# Antibody mutations at a mixed polar and nonpolar site on Csx16

A surface that mixes nonpolar and charged groups poses a double problem: a binder must cover the first closely without burying the second unpaired. The site examined here, on the CRISPR-associated protein Csx16 from Pseudomonadota, placed proline, valine and cysteine side chains among acidic and basic neighbors.

The target sequence, which may be one domain of the protein, was: MRWFITRHPGAKAWALNQSLNIDRFESHLVIDDIKPCDIVIGTLPIHLAEQVCCVGARYIHLSLTLPEHLRGRELTAHQMNQCDAKLTEYSITKIAPKER

The starting antibody Fv was: VH: QVQLQESGPGLVKPSETLSLTCAVSGYSISSGFMWGWIRQPPGKGLEWIGSIGRFGRLTYNPSLKSRVTISVDTSKNQFSLKLSSVTAADTAVYYCAGADEGSPSLSNWGQGTLVTVSS VL: QSVLTQPPSVSAAPGQKVTISCSGSSSKVKTLDISWYQQLPGTAPKRLIYDNNKRASGIPDRFSGSKSGTSATLGITGLQTGDEADYYCGTLNKKLRFVFGGGTKLEIK

A model of the two together, with the target as the first chain:
Amino acid sequence: MRWFITRHPGAKAWALNQSLNIDRFESHLVIDDIKPCDIVIGTLPIHLAEQVCCVGARYIHLSLTLPEHLRGRELTAHQMNQCDAKLTEYSITKIAPKER
Amino acid sequence: QVQLQESGPGLVKPSETLSLTCAVSGYSISSGFMWGWIRQPPGKGLEWIGSIGRFGRLTYNPSLKSRVTISVDTSKNQFSLKLSSVTAADTAVYYCAGADEGSPSLSNWGQGTLVTVSS
Amino acid sequence: QSVLTQPPSVSAAPGQKVTISCSGSSSKVKTLDISWYQQLPGTAPKRLIYDNNKRASGIPDRFSGSKSGTSATLGITGLQTGDEADYYCGTLNKKLRFVFGGGTKLEIK
Repeated sequence: MRWFITRHPGAKAWALNQSLNIDRFESHLVIDDIKPCDIVIGTLPIHLAEQVCCVGARYIHLSLTLPEHLRGRELTAHQMNQCDAKLTEYSITKIAPKER
Repeated sequence: QVQLQESGPGLVKPSETLSLTCAVSGYSISSGFMWGWIRQPPGKGLEWIGSIGRFGRLTYNPSLKSRVTISVDTSKNQFSLKLSSVTAADTAVYYCAGADEGSPSLSNWGQGTLVTVSS
Repeated sequence: QSVLTQPPSVSAAPGQKVTISCSGSSSKVKTLDISWYQQLPGTAPKRLIYDNNKRASGIPDRFSGSKSGTSATLGITGLQTGDEADYYCGTLNKKLRFVFGGGTKLEIK
């Protein structure tokens, strides 16, 4: 299953204009719904992206290069395209502190 | 077309290390979701031994974990099994298998190789 | 650890229908996808069904799969003598450990 998970309405609108073949759009990760071999695309914080990888799913991060005048604002899909949007796959593993 | 082929000695002495290699053709081993080893003692069911994932993540059957090493050689498009300290209970047909990107199921299997543990 | 339980054997006549069950011992199996494998005598296993109900490429539609809760079923209709084999269910859990059922021997009378 291909997920798009973001809290940004403009990112959702942007994704609908791309050929991403998204099965589910969600605003929050529910890790129990994620299965091995799923693909999760979005703007997750690092610890949630790690949980996605931990269950055997793939994580693809949407990143933006924001012009100064757009920082701190909700973006439209058009503004997202102007912000050099990139999709990058990450494999994220927690490095646990060593304890004895 | 993806093909998997096991190779290695068919006879191993007790207490020694069983060592097998799986050659993968028609598909890059780096692109698969998971590559694993399964064994089947004569007349018995299938037992998963362990697997290596796309980014090198290793998982082993807890009952065998202390004796199992799985590794991959991407330059040869091969992955390998070592099972240390073997006994007669380790006599089985050994299969390699792989899961493609679309499903966590074992889509491709080798033909299997019998390994006998005997003095 | 999840355990997948299958009947040891089932039998039927040519042309008939059979079902093979696969029951999970843990509620965690409810969220896992089941796959099915056929092992003909003297051969390697072959995937029949994946993701509970999807046929693998080249598998005829007389093979079907379903899942409800922690229980999965393989259905075979129009039985042929060439279907005499051992059948295994399997699943990958969220700790990335693969689990097989004990296997079911299908005998064709």

HC and LC denote the antibody's heavy and light chains, each numbered sequentially. All structures and binding effects described here were predicted, not measured. At each step, mutations were applied to the parent sequence, meaning the best design so far.

Initially, HC Phe33, HC Pro104, LC Leu92 and LC Leu96 covered a patch formed by target Pro36, Cys37, Val55 and Gly56, while LC Asp33 paired with target Lys35.

## Step 1: HC 100

HC Asp100Glu, in CDR-H3, was predicted to strengthen binding. Neither residue kept a consistent contact with the target, and nearby HC Pro104 actually lost its contact with target Pro36. Glutamate carries the same charge one methylene farther out, which might have suited the loop's shape, but the contacts did not explain the gain. This variant became the parent sequence.

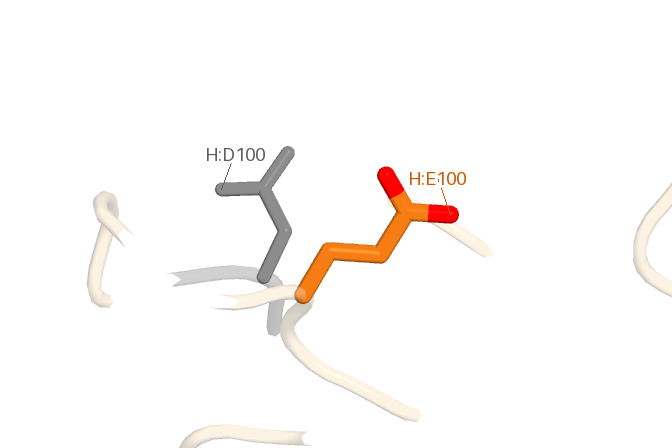
HC Asp100Glu, with no target residue near enough to draw; close-ups show old side chains in gray, new ones in orange and target residues in blue. Here and below, any dashes link polar atoms that lie close in one sampled model; the description keeps to bonds found in a majority of the models.

## Step 2: HC 55, LC 94 and LC 96

HC Phe55Gly, LC Lys94Tyr and LC Leu96Ile together brought a large predicted loss. In the parent sequence, HC Phe55 of CDR-H2 lay against target Ser91. In CDR-L3, Lys94 hydrogen-bonded to the backbone of target Asp32 and Ile34, and Leu96 covered target Pro36 and Gly56. The variant could not be placed reliably on the target. Losing the lysine's flexible hydrogen-bond donor was one plausible cause.

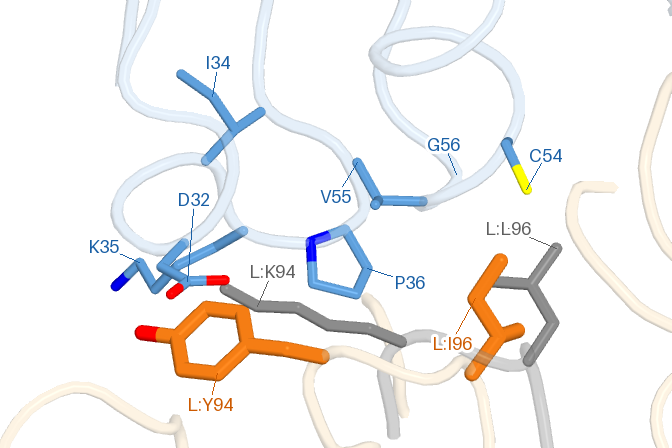
LC Lys94Tyr and Leu96Ile near target Asp32, Ile34, Pro36 and Gly56.

## Step 3: LC 31, 33 and 96

LC Thr31Pro, Asp33Tyr and Leu96Phe were predicted to weaken binding greatly. In CDR-L1, Thr31 had only grazed target Asp32 and Lys35, whereas Asp33 had formed a salt bridge with that lysine. Tyrosine cannot supply the negative charge, proline restricts the backbone, and phenylalanine is bulkier than the leucine beside target Pro36. With no trustworthy binding geometry, these possibilities could not be separated.

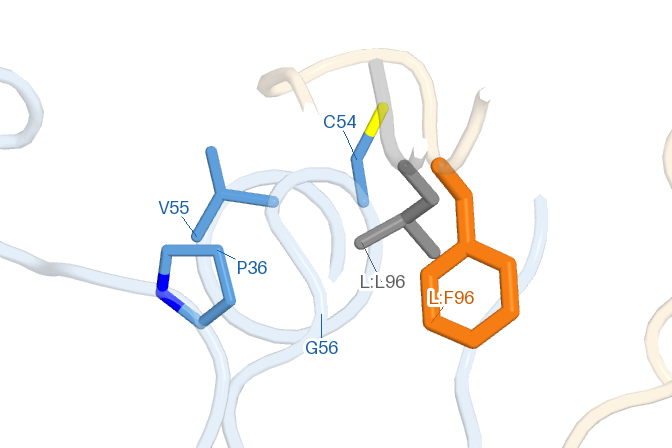
LC Leu96Phe near target Pro36, Val55 and Gly56.

## Step 4: HC 55, HC 103 and LC 94

The combination of HC Phe55Arg, HC Ser103Gln and LC Lys94Glu was far inferior by the score. It altered the contact with target Ser91 and enlarged a CDR-H3 serine that skimmed target Cys37. It also reversed the charge at LC 94, where glutamate cannot donate hydrogen bonds to backbone carbonyls and might have been repelled by target Asp32. The modelled complex was too uncertain to confirm this.

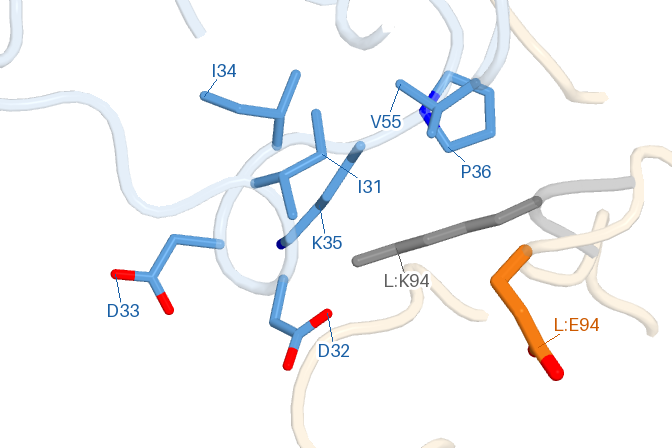
LC Lys94Glu beside target Asp32, Asp33 and Ile34.

## Step 5: HC 104, LC 92 and LC 96

A large predicted loss followed HC Pro104Ile, LC Leu92Tyr and LC Leu96Asp, and no dependable arrangement emerged. All the original residues had covered the nonpolar patch: the proline at target Cys37, the leucines at target Pro36. Aspartate is costly to remove from water without a polar partner, so it was a plausible liability, though the other mutations might have sufficed.

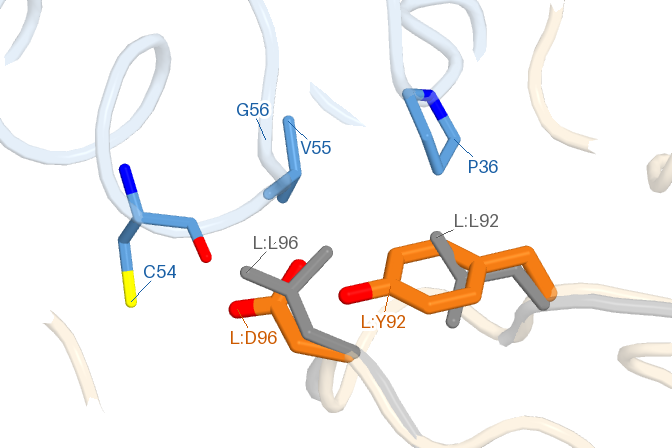
LC Leu96Asp and Leu92Tyr, overlaid on the parent's pose, near target Pro36, Val55 and Gly56.

## Step 6: HC 33, 55 and 102

With HC Phe33Leu, Phe55Tyr and Gly102Phe, the antibody was predicted to bind much more weakly. Phe33 of CDR-H1 had rested against target Cys37, which Gly102 of CDR-H3 only brushed. The mutations removed one ring there and introduced another where there had been no side chain, while adding a hydroxyl near target Ser91. Crowding was conceivable, but the variant's position remained unresolved.

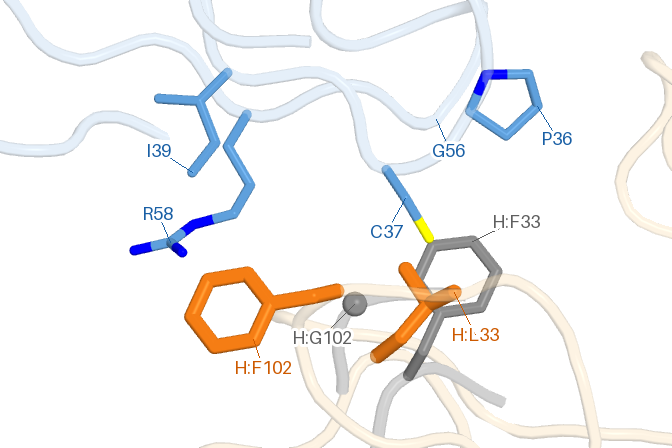
HC Phe33Leu and Gly102Phe near target Pro36, Cys37 and Gly56.

## Step 7: HC 54, 57 and 104

HC Arg54Asp, Arg57Asn and Pro104Met were predicted to be severely damaging. In CDR-H2, Arg54 had sat near the like charge of target Arg58 but also formed a salt bridge with target Glu89, so aspartate would trade one repulsion for another. Arg57 had hydrogen-bonded to the backbone of target Cys54, a reach that asparagine might not match. The proline beside target Cys37 was lost too, and no credible complex resulted.

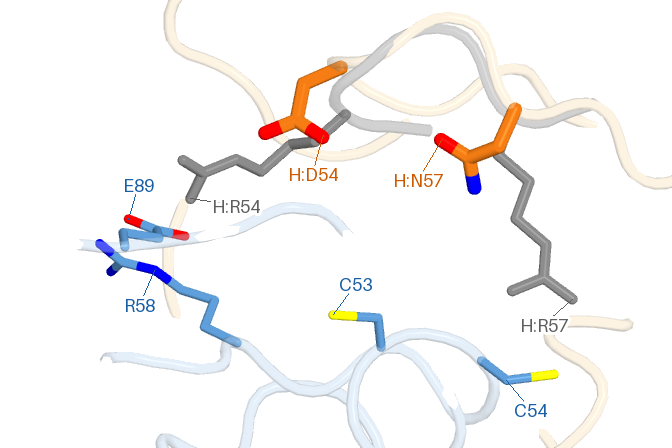
HC Arg57Asn and Arg54Asp, overlaid on the parent's pose, near target Cys54, Arg58 and Glu89.

## Step 8: HC 30, LC 30 and LC 93

HC Ser30Thr, LC Lys30Arg and LC Asn93Asp were predicted to be tolerated, with little change. The first two were conservative exchanges in CDR-H1 and CDR-L1, without lasting target contacts before or after. LC 93 remained at the fringe of target Pro36, presumably exposed enough to accept a charge. The parent sequence was retained.

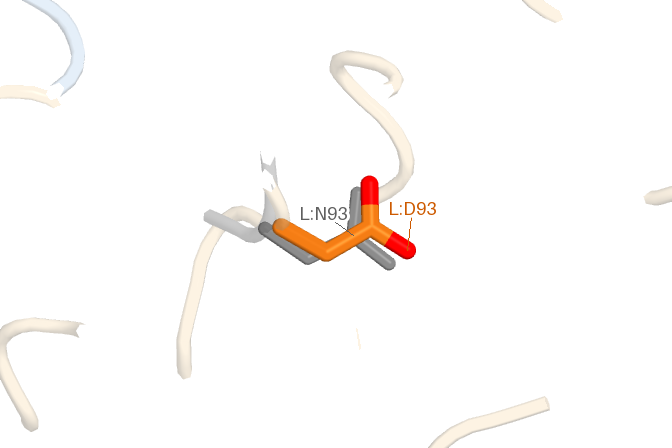
LC Asn93Asp, with no target residue close enough to draw.

## Step 9: LC 53

LC Asn53Ser left predicted binding essentially unchanged. It exchanged one small polar residue for another in CDR-L2, and neither engaged the target persistently. The mutation was not carried forward.

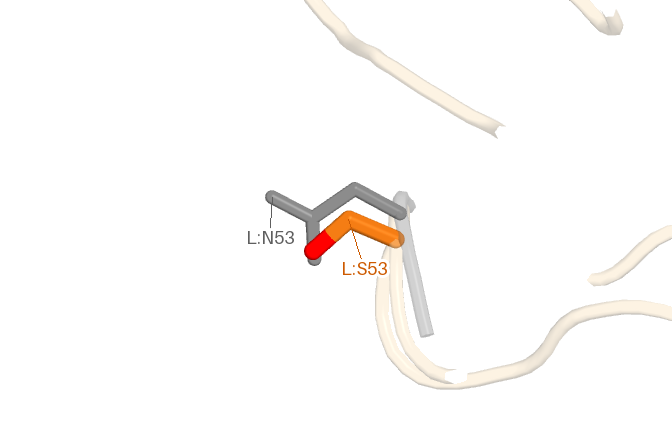
LC Asn53Ser, with no target residue within drawing range.

## Step 10: HC 57, 103 and 104

HC Arg57Met, Ser103Ala and Pro104Ala produced a large predicted loss. Methionine retains much of arginine's length but could not donate its hydrogen bond to target Cys54. The alanines removed a hydroxyl and a rigid ring beside target Cys37. The variant found no convincing placement, and either loop could have been responsible.

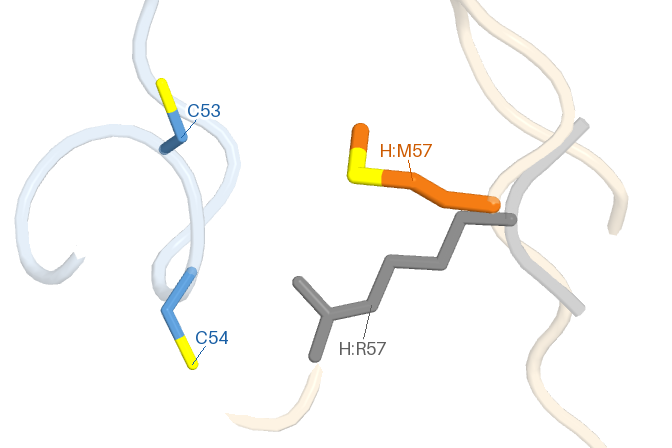
HC Arg57Met near target Cys53 and Cys54.

## Step 11: HC 104

HC Pro104Leu alone was predicted to weaken binding greatly. Proline had fitted against target Cys37, whereas with leucine the complex could no longer be modelled with confidence. Nonpolar character was evidently insufficient, and the compact ring probably mattered for fit or for the shape of CDR-H3. This agreed with the losses in variants carrying isoleucine, methionine or alanine here, although those had other mutations.

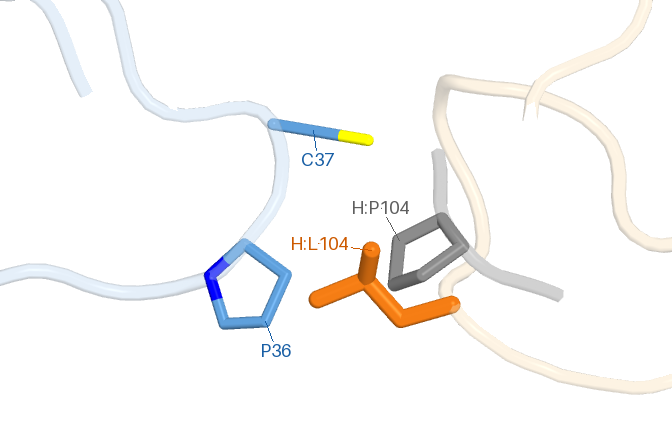
HC Pro104Leu beside target Pro36 and Cys37.

## Step 12: HC 57, LC 33 and LC 94

HC Arg57Asn, LC Asp33Tyr and LC Lys94Ser were jointly far inferior by the score. Each replaced a charged residue that had held a polar partner: the backbone of target Cys54, the side chain of target Lys35, and the backbone of target Asp32 and Ile34, respectively. The replacements can form hydrogen bonds, but perhaps lacked the necessary reach or charge. No reliable geometry was obtained.

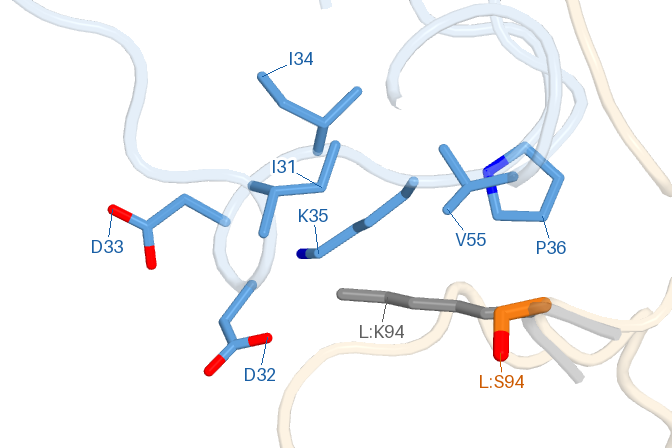
LC Lys94Ser near target Asp32, Ile34 and Lys35.

## Step 13: HC 33, LC 33 and LC 94

The variant carrying HC Phe33Met, LC Asp33Tyr and LC Lys94Leu was predicted to bind far more weakly, and its orientation was uncertain. A flexible chain replaced the ring at target Cys37. Leucine might have preserved the lysine's nonpolar contact with target Val55, but not its hydrogen bonds. Because the partner of target Lys35 was also removed, no single cause could be assigned.

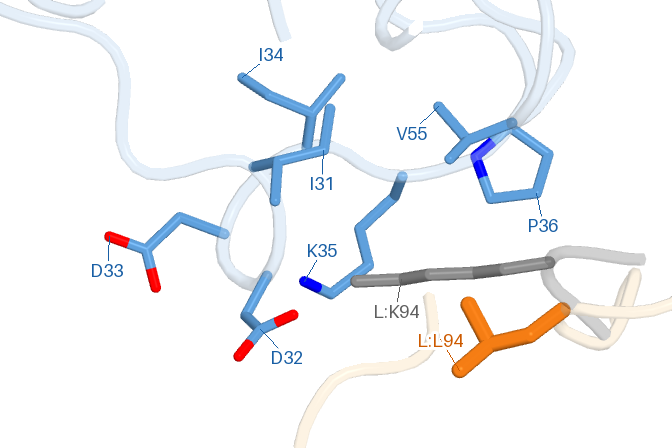
LC Lys94Leu near target Asp32, Ile34 and Val55.

## Step 14: HC 103

HC Ser103Gly gave a clear predicted loss. Both residues made only marginal contact with target Cys37, so the contacts offered no explanation. Glycine allows more backbone conformations and may have loosened the loop next to HC Pro104. The parent sequence from step 1 remained in place.

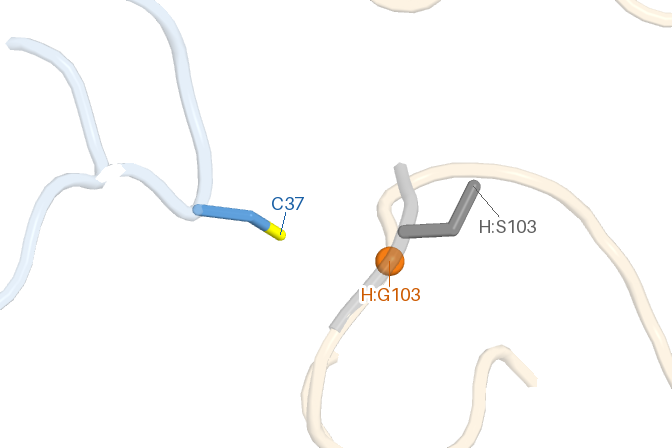
HC Ser103Gly near target Cys37.

## Step 15: HC 55, LC 30 and LC 92

HC Phe55Asp, LC Lys30Arg and LC Leu92Trp were predicted to be advantageous, and all entered the parent sequence. HC Asp55 stayed against target Ser91 and added a hydrogen bond, which phenylalanine could not offer. LC Trp92 met target Pro36 more lightly than leucine had, and LC Arg30 remained uninvolved.

Elsewhere, HC Phe33 gained contact with target Pro36. HC Arg57 left target Cys54 to lie against target Cys53 and hydrogen-bond to the backbone of target Ile92, while HC Glu101 lost a salt bridge with target Arg58. The aspartate's new bond was a plausible contributor, but it was never tested alone.

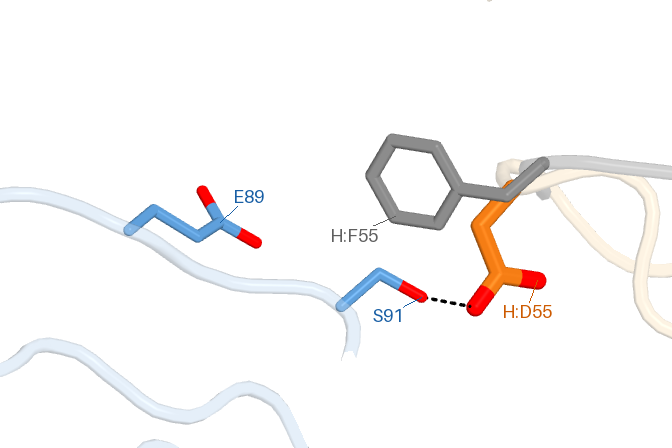
HC Phe55Asp near target Glu89 and Ser91.

## Step 16: HC 53, HC 103 and LC 98

HC Gly53Phe, HC Ser103Ile and LC Phe98Tyr yielded a predicted gain and were all kept. HC 53 in CDR-H2 and LC 98 in CDR-L3 made no sustained target contact before or after, and HC Ile103 only skimmed target Cys37, as serine had. However, LC Trp92 now settled against target Pro36. The larger side chains may have braced the loops, with β-branched isoleucine restricting motion that glycine would permit, but their separate effects were unknown.

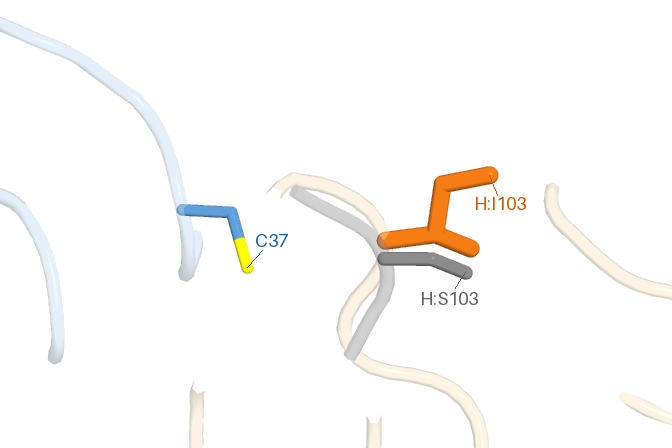
HC Ser103Ile near target Cys37.

## The resulting design

The best design came from step 16 and carried HC Gly53Phe, Phe55Asp, Asp100Glu and Ser103Ile, with LC Lys30Arg, Leu92Trp and Phe98Tyr. It was predicted to bind much more tightly than the starting antibody, with moderate confidence in the modelled interface.

Its sequence was: VH: QVQLQESGPGLVKPSETLSLTCAVSGYSISSGFMWGWIRQPPGKGLEWIGSIFRDGRLTYNPSLKSRVTISVDTSKNQFSLKLSSVTAADTAVYYCAGAEEGIPSLSNWGQGTLVTVSS VL: QSVLTQPPSVSAAPGQKVTISCSGSSSKVRTLDISWYQQLPGTAPKRLIYDNNKRASGIPDRFSGSKSGTSATLGITGLQTGDEADYYCGTWNKKLRYVFGGGTKLEIK

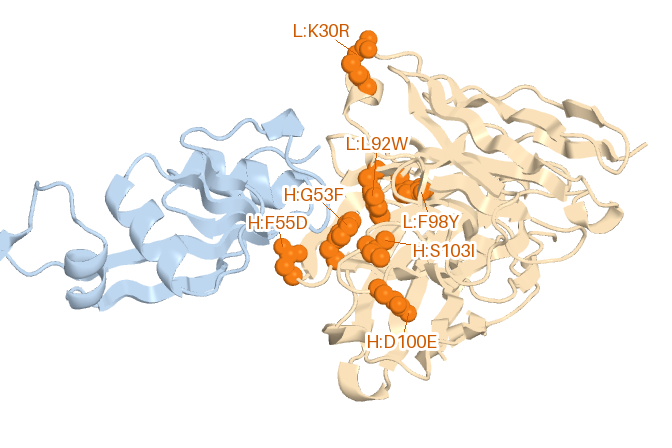
The final complex, with the target in pale blue, the antibody in pale orange and side chains that differ from the start as orange spheres.

## What the predictions favored at this site

The predictions favored close nonpolar coverage of target Pro36, Cys37, Val55 and Gly56. This came from aromatic rings at HC 33 and LC 92, leucine at LC 96 and proline at HC 104, the position with the clearest individual evidence.

Around that patch, they favored matched polar groups. LC Asp33 paired with target Lys35, and LC Lys94 reached the backbone of target Asp32. In CDR-H2, Arg54 paired with target Glu89 despite nearby target Arg58, Asp55 hydrogen-bonded to target Ser91, and Arg57 bonded to target Thr93 and the backbone of target Ile92.

The clearest changes to avoid were leucine at HC 104 and glycine at HC 103. Replacing HC Phe33, Arg54 or Arg57, or LC Asp33, Lys94 or Leu96, always accompanied large predicted losses, although only in combinations. The predictions thus favored preserving these contacts while varying the residues around them.